A binder for this site faces a mixed chemical problem: it has to cover aromatic and aliphatic side chains on a set of strands while satisfying the backbone and polar groups around them. The target is a Uma2 family endonuclease from Cyanophyceae, possibly just one domain of it.

Target sequence: MAGTKYELVEANERGHYPIPALGVELGIWSGRYQNLELPWLRWWDSKGNLLTTSEERLETTELLLAQESQKAERERQRAEKLAEKLRAMGIDPEE

The starting design is a 92-residue minibinder: SKEEEIIRKFIKGVAEALNKDAEDESPEALNKIADFFEEMAKEYRDKMPILAREFEATAREFREAAKKGGPLTPEIIIEIMNMPLALSLANQ

Computed backbone of the complex, before any changes:
Amino acid sequence: MAGTKYELVEANERGHYPIPALGVELGIWSGRYQNLELPWLRWWDSKGNLLTTSEERLETTELLLAQESQKAERERQRAEKLAEKLRAMGIDPEE
Amino acid sequence: SKEEEIIRKFIKGVAEALNKDAEDESPEALNKIADFFEEMAKEYRDKMPILAREFEATAREFREAAKKGGPLTPEIIIEIMNMPLALSLANQ
């Protein structure tokens, strides 16, 4: 007797369908992806952590860079205000 | 809903197809997965044409991955099947 052509897969405790040979699980994730708030078909690791795409990781990196740029500008502005106050007091801040 | 049941059956079917082919280290595993999505697209083309278009697009991406000679890997799956069925679109 030939074996079956297909493996039967049951949802695990997390409601996900495991693919053990690849170390991932398939399931439904509700959230915002590509600017749409919907239930999505997504992937988890075998421990139940959501796996991100390269697009998501790039977007996160761009957001962090923008935040750091804004932080650097605020720090520059504060330093300039301090320097102006010191000059008004007759102090050269570069000394 | 009927659409929700179709999606759940589809998700289970994808997992079963991947488990069948997951240990095949040749590009043929990618083409077999593409065949599965093409069959799904044909099955749903009249009932759920938006979903069927997503299946066709997914199949094309697996065909392209197979042309690059790579084996079926988690990275390929994550990148290709994250363009996935928005369940609300399936309710069209």

All structures and binding outcomes here are computed, and none has been measured. Each round makes one or more swaps in the working design, the best so far. At the outset, the binder's first helix lies against target Tyr17, Ile19 and Leu26, while its fourth helix and the following loop meet target Trp40, Trp43 and Ser54.

What does R8N/P74F/L87Y do to the starting design? Predicted binding is greatly reduced. Originally, binder Arg8 grazes target Ile28, Pro74 rests on target Leu22, and Leu87 has no steady partner. The variant has no reliable pose, so the blame cannot be assigned, and all three swaps are dropped.

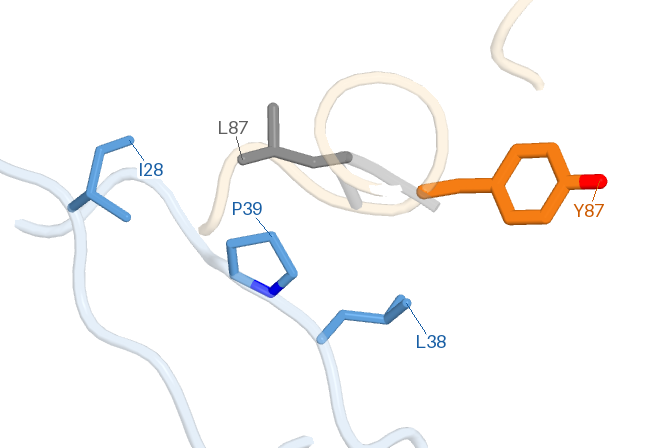
L87Y near target Ile28, Leu38 and Pro39, with the old side chain gray, the new one orange and target residues blue. Only one of the repeated predictions is pictured each time, with dashes for its possible hydrogen bonds; the text goes by what most predictions agree on, which may be fewer bonds.

How does E16L/K20Q/E23I fare in the first helix? It is a poorer predicted binder and is set aside. Binder Glu16 starts against target Val9, Glu23 only brushes target Ala21, and Lys20 makes no lasting contact. Leucine might seem a natural partner for valine, but the variant cannot be placed with confidence, leaving the cause open.

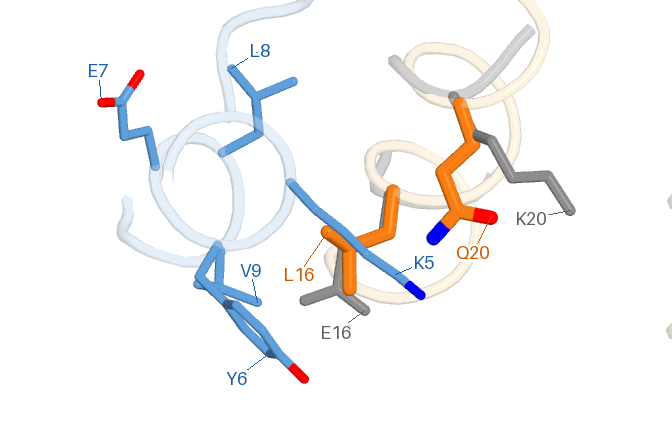
E16L and K20Q beside target residues Lys5 through Val9.

What happens with N19Y alone? Predicted binding is reduced, so asparagine stays. Binder Asn19 hydrogen-bonds to the backbone of target Pro18 and packs against Ile19. Tyrosine instead touches target Val9 and Pro20, while binder Ala86 picks up target Trp40. The new packing apparently fails to repay the loss of a well-placed amide.

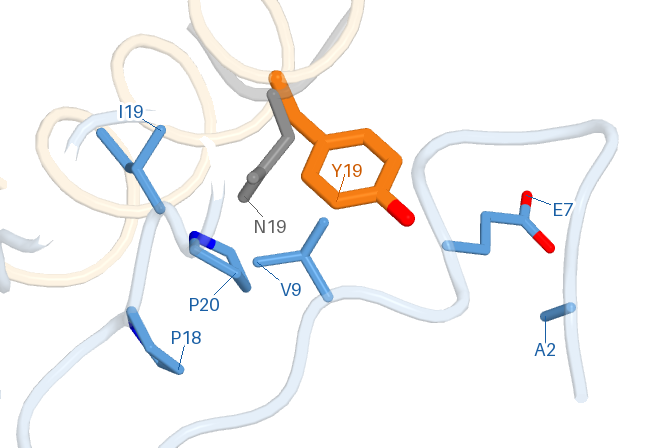
N19Y with target Val9, Pro18, Ile19 and Pro20.

What is the effect of E79H in the fourth helix? The variant is a poorer predicted binder and is not kept. Binder Glu79 hydrogen-bonds to both the backbone and side chain of target Ser54. Histidine yields no dependable pose, perhaps because its ring cannot reproduce the reach and paired acceptors of a carboxylate.

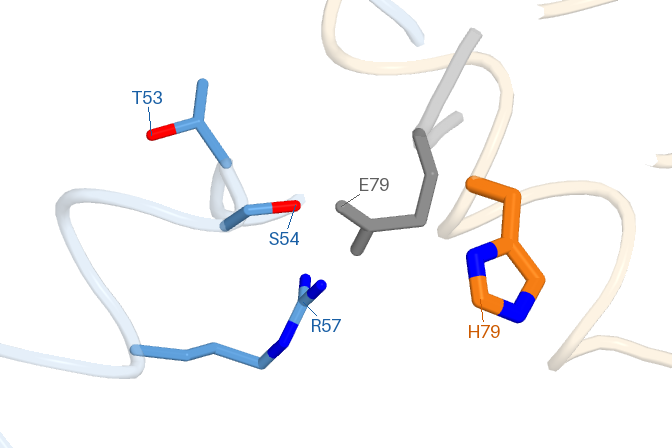
E79H near target Thr53, Ser54 and Arg57.

How does the first helix respond to A15R? Predicted binding is reduced, and alanine remains. The methyl group of binder Ala15 lies against target Tyr17. With arginine the pose is uncertain, plausibly because a long, charged side chain has too little room there.

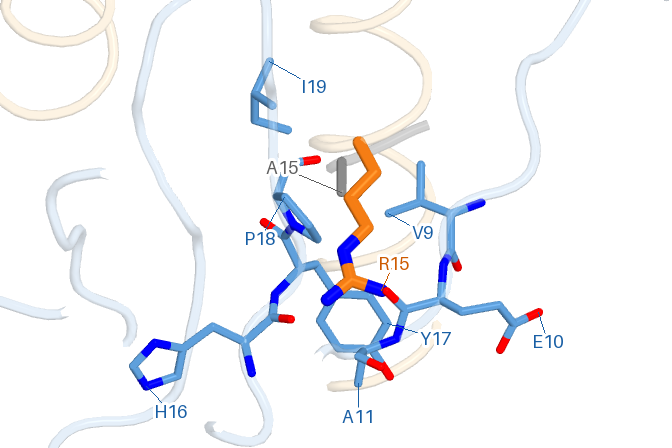
A15R, laid onto the earlier design's pose, near target Val9, Tyr17 and Ile19.

What comes of I11L, an exchange of isomers? It is a better predicted binder and becomes the working design. Binder Ile11 sits among target Tyr17, Leu26, Ile28 and Leu41. Leucine keeps all of these and adds target Gly27, while binder Glu79 gains target Thr53. Branching one carbon farther from the backbone seems to fit this hydrophobic patch better.

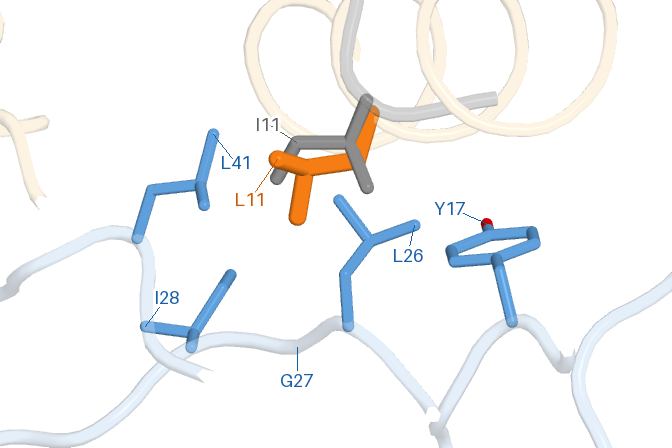
I11L among target Tyr17, Leu26, Gly27, Ile28 and Leu41.

With Leu11 in place, what does V14I do? Predicted binding is greatly reduced, so valine stays. Both side chains pack against target Leu26. Elsewhere, binder Glu79 gains a salt bridge to target Arg57 but loses Thr53, binder Leu11 loses target Gly27, and binder Lys12 loses its salt bridge to target Glu10. The extra carbon may nudge the helix out of position.

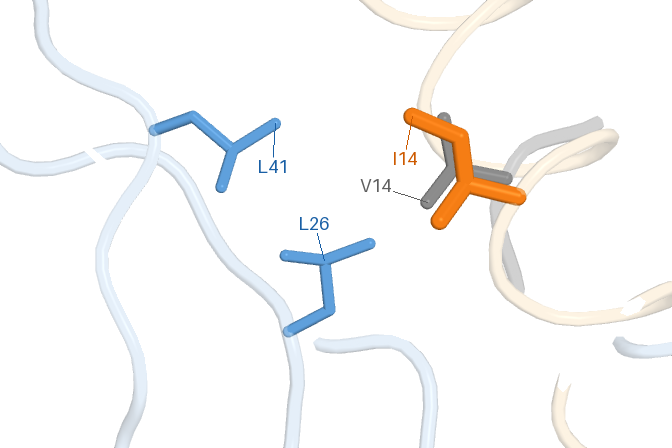
V14I beside target Leu26 and Leu41.

How does K20L compare with the working design? It is a much poorer predicted binder and is discarded. Binder Lys20 has no regular partner, whereas leucine packs against target Tyr6. The contacts do not explain the drop, a reminder that an added contact need not be an improvement.

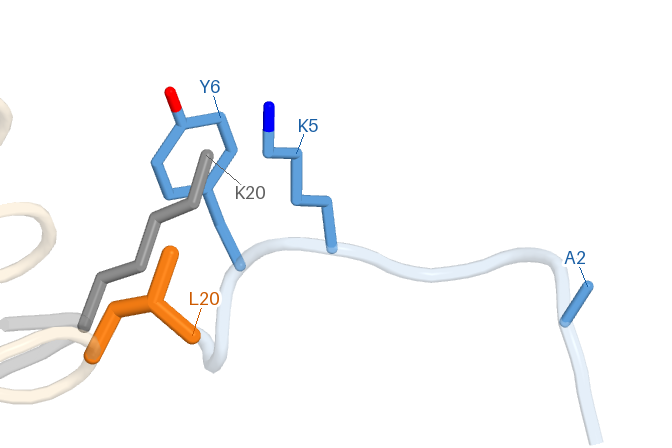
K20L near target Ala2, Lys5 and Tyr6.

What about the pair V14I/I50G? Predicted binding is sharply reduced, and neither swap is kept. Binder Ile14 still meets target Leu26, and binder position 50 has no steady target contact before or after. The salt bridge from binder Lys12 to target Glu10 goes, as does binder Leu72's packing on target Leu22. Glycine could weaken the third helix, but V14I does comparable harm alone.

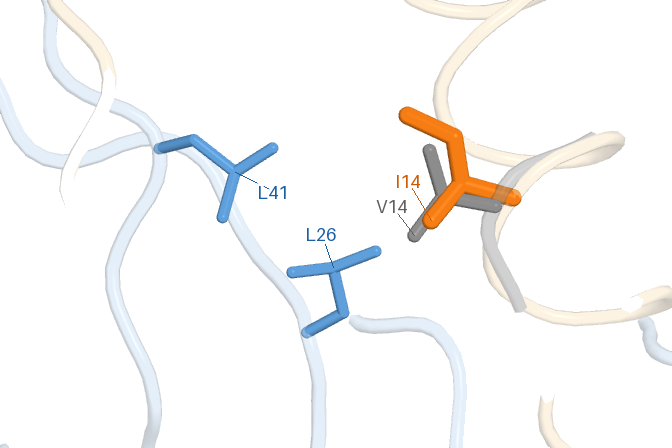
V14I, from the paired swap, with target Leu26 and Leu41.

What follows from L85M in the loop after the fourth helix? This is a poorer predicted binder, so leucine remains. Binder Leu85 packs against target Ile28, Pro39, Trp40 and Leu41 and forms a backbone hydrogen bond with Pro39. Methionine has only a backbone bond to target Leu41. Binder residues 8, 77 and 82 gain contacts while 78 and 79 lose some, suggesting that the interface shifts without the branched side chain to anchor it.

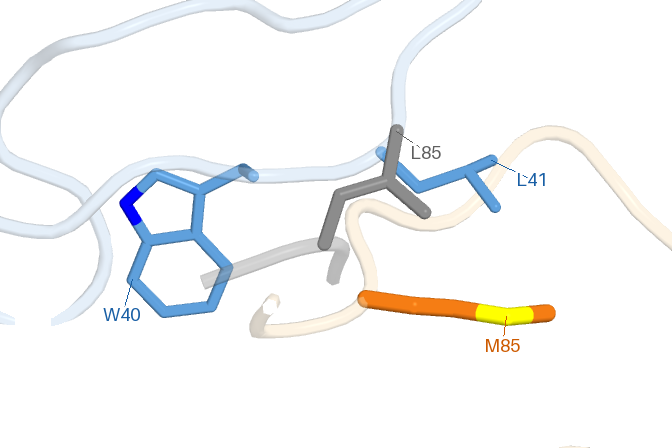
L85M near target Trp40 and Leu41, with the old binder laid onto the new pose.

Next door, how does P84T turn out? Predicted binding is greatly reduced, and proline stays. Binder Pro84 lies against target Trp40, whereas the threonine variant has no trustworthy pose. Proline probably offers both a nonpolar face for the indole ring and a restraint on the loop.

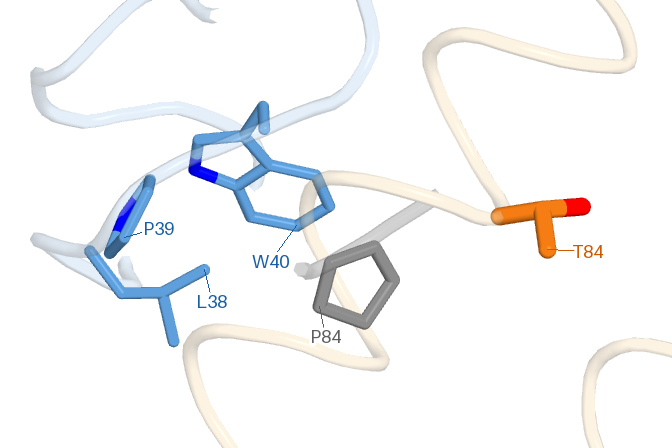
P84T, laid onto the earlier design's pose, near target Leu38, Pro39 and Trp40.

What does D21A/A57E/I78N bring? Predicted binding is improved, and all three swaps join the working design. Binder positions 21 and 57 make no steady target contact in either form. At binder position 78, asparagine gives up isoleucine's packing on target Trp43, keeps Leu51 and hydrogen-bonds to the backbone of Thr52. Binder Glu79 also gains a salt bridge to target Arg57. These polar links are a plausible reason, though no swap is tested alone.

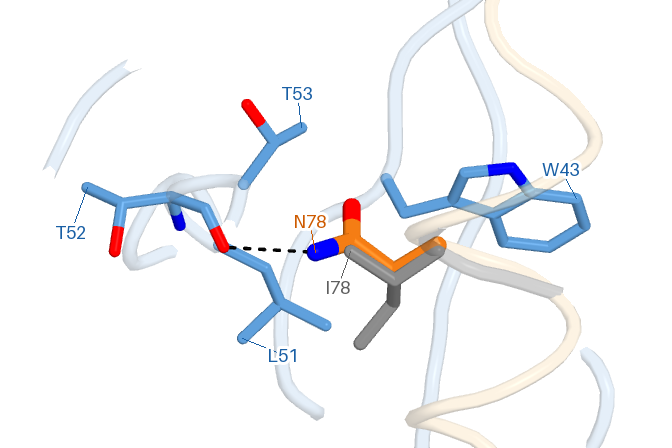
I78N with target Trp43, Leu51, Thr52 and Thr53.

From there, where does N78I/E79Q/N82F lead? The result is a far poorer predicted binder and is rejected. Binder position 78 loses target Leu51 and Thr52, and position 79 loses target Thr53, Ser54 and Arg57. Binder Phe82 packs on target Leu51, Thr52 and Thr53 in place of asparagine's contact with Tyr33. Binder residues 74, 84 and 85 also shed contacts. Losing the polar network probably matters, but the swaps' effects cannot be separated.

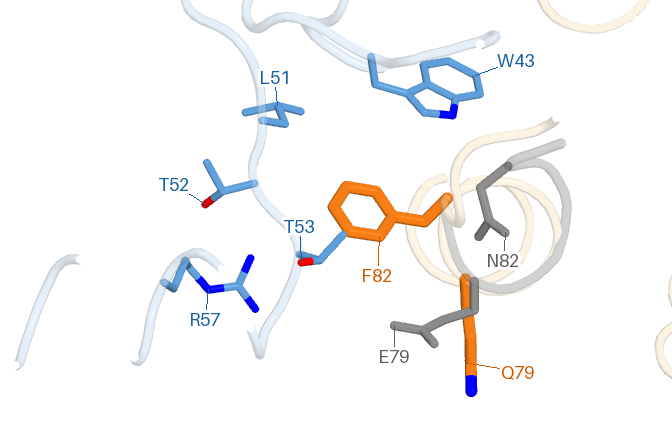
N82F and E79Q near target Trp43, Leu51, Thr52, Thr53 and Arg57, with the old binder laid onto the new pose.

How does M81A affect the loop? Predicted binding is reduced, so methionine is retained. Binder Met81 packs against target Leu41 and Trp43, and its backbone hydrogen-bonds to Trp43. Alanine keeps only the Trp43 packing. Nearby contacts reshuffle: binder Asn82 gains bonds to target Ser54, while binder Asn78 loses its bond to target Thr52. The longer side chain likely helps seat this segment.

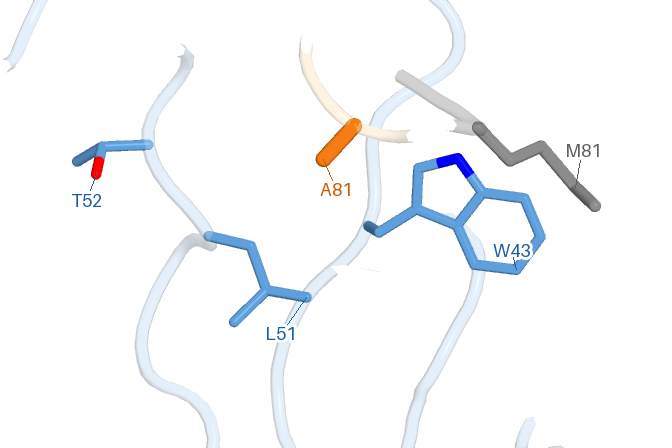
M81A near target Trp43, Leu51 and Thr52, with the old binder laid onto the new pose.

What do the reciprocal swaps L18I/I77L do? The variant is a better predicted binder and takes over as the working design. Binder Ile18 keeps leucine's contacts with target Ile19 and Trp43. Binder Leu77 still packs on target Trp43 and adds a hydrogen bond to it through its own backbone, while binder Arg8 settles against target Ile28. A closer fit around the tryptophan may be responsible, though neither swap can claim the credit alone.

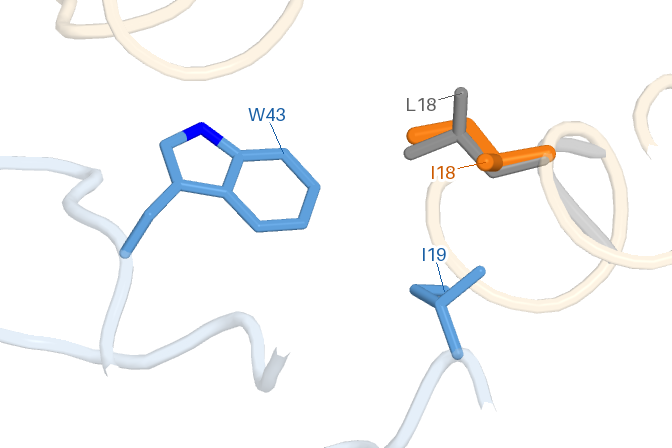
L18I beside target Ile19 and Trp43.

What difference does I7F make? Predicted binding is essentially unchanged, and isoleucine stays. Binder Ile7 packs against target Ile28, which phenylalanine only skims. This contact seems to be peripheral.

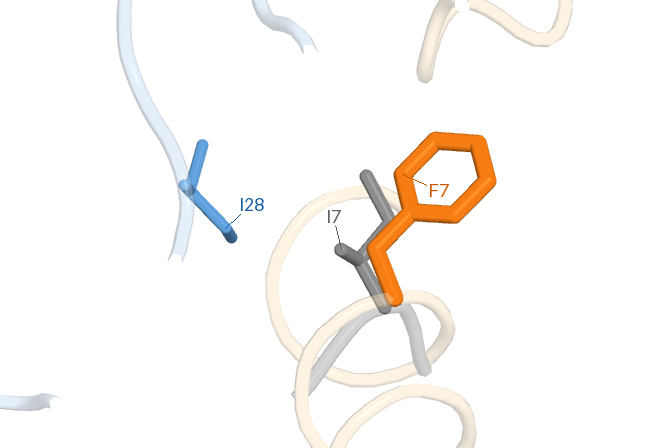
I7F next to target Ile28.

How does E16N/L77P/L85Q perform? Predicted binding is greatly reduced, and the swaps are dropped. In the working design, binder Glu16 lies along target Glu7, Leu8 and Val9 and bonds to Val9's backbone, binder Leu77 engages target Trp43, and binder Leu85 covers its hydrophobic patch. The variant has no credible pose. Proline could disrupt the helix and glutamine is a polar substitute for leucine, but neither is isolated here.

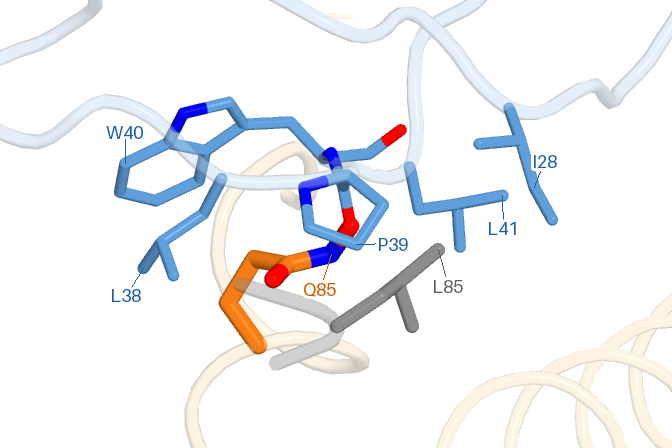
L85Q among target Ile28, Leu38, Pro39, Trp40 and Leu41.

The best design overall carries I11L/L18I/D21A/A57E/I77L/I78N. It is a far better predicted binder than the start, and its interface is modelled with confidence.

Final sequence: SKEEEIIRKFLKGVAEAINKAAEDESPEALNKIADFFEEMAKEYRDKMPILAREFEETAREFREAAKKGGPLTPEILNEIMNMPLALSLANQ

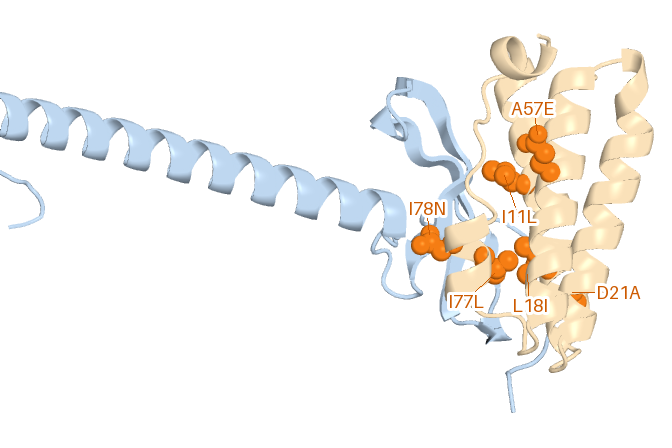
The whole final complex, with the target pale blue, the binder pale orange and side chains that differ from the start as orange spheres.

The predictions favor closely fitted nonpolar side chains over the target's strands. In the binder's first helix, that means Leu11 among target Tyr17, Leu26, Ile28 and Leu41, with the small Val14 and Ala15 alongside. Around target Trp43, they favor binder Met81 and, as a pair, Ile18 and Leu77. Binder Pro84 and Leu85 suit the stretch from target Leu38 to Leu41.

At the margins, the predictions favor hydrogen-bonding groups: binder Asn19 for the backbone of target Pro18, Glu79 for target Ser54 and Arg57, and, less certainly, Asn78 for the backbone of target Thr52. They argue against added bulk at binder positions 14 and 15, rings at 19 and 79, leucine at 20, trimming Met81, and replacing Pro84 or Leu85.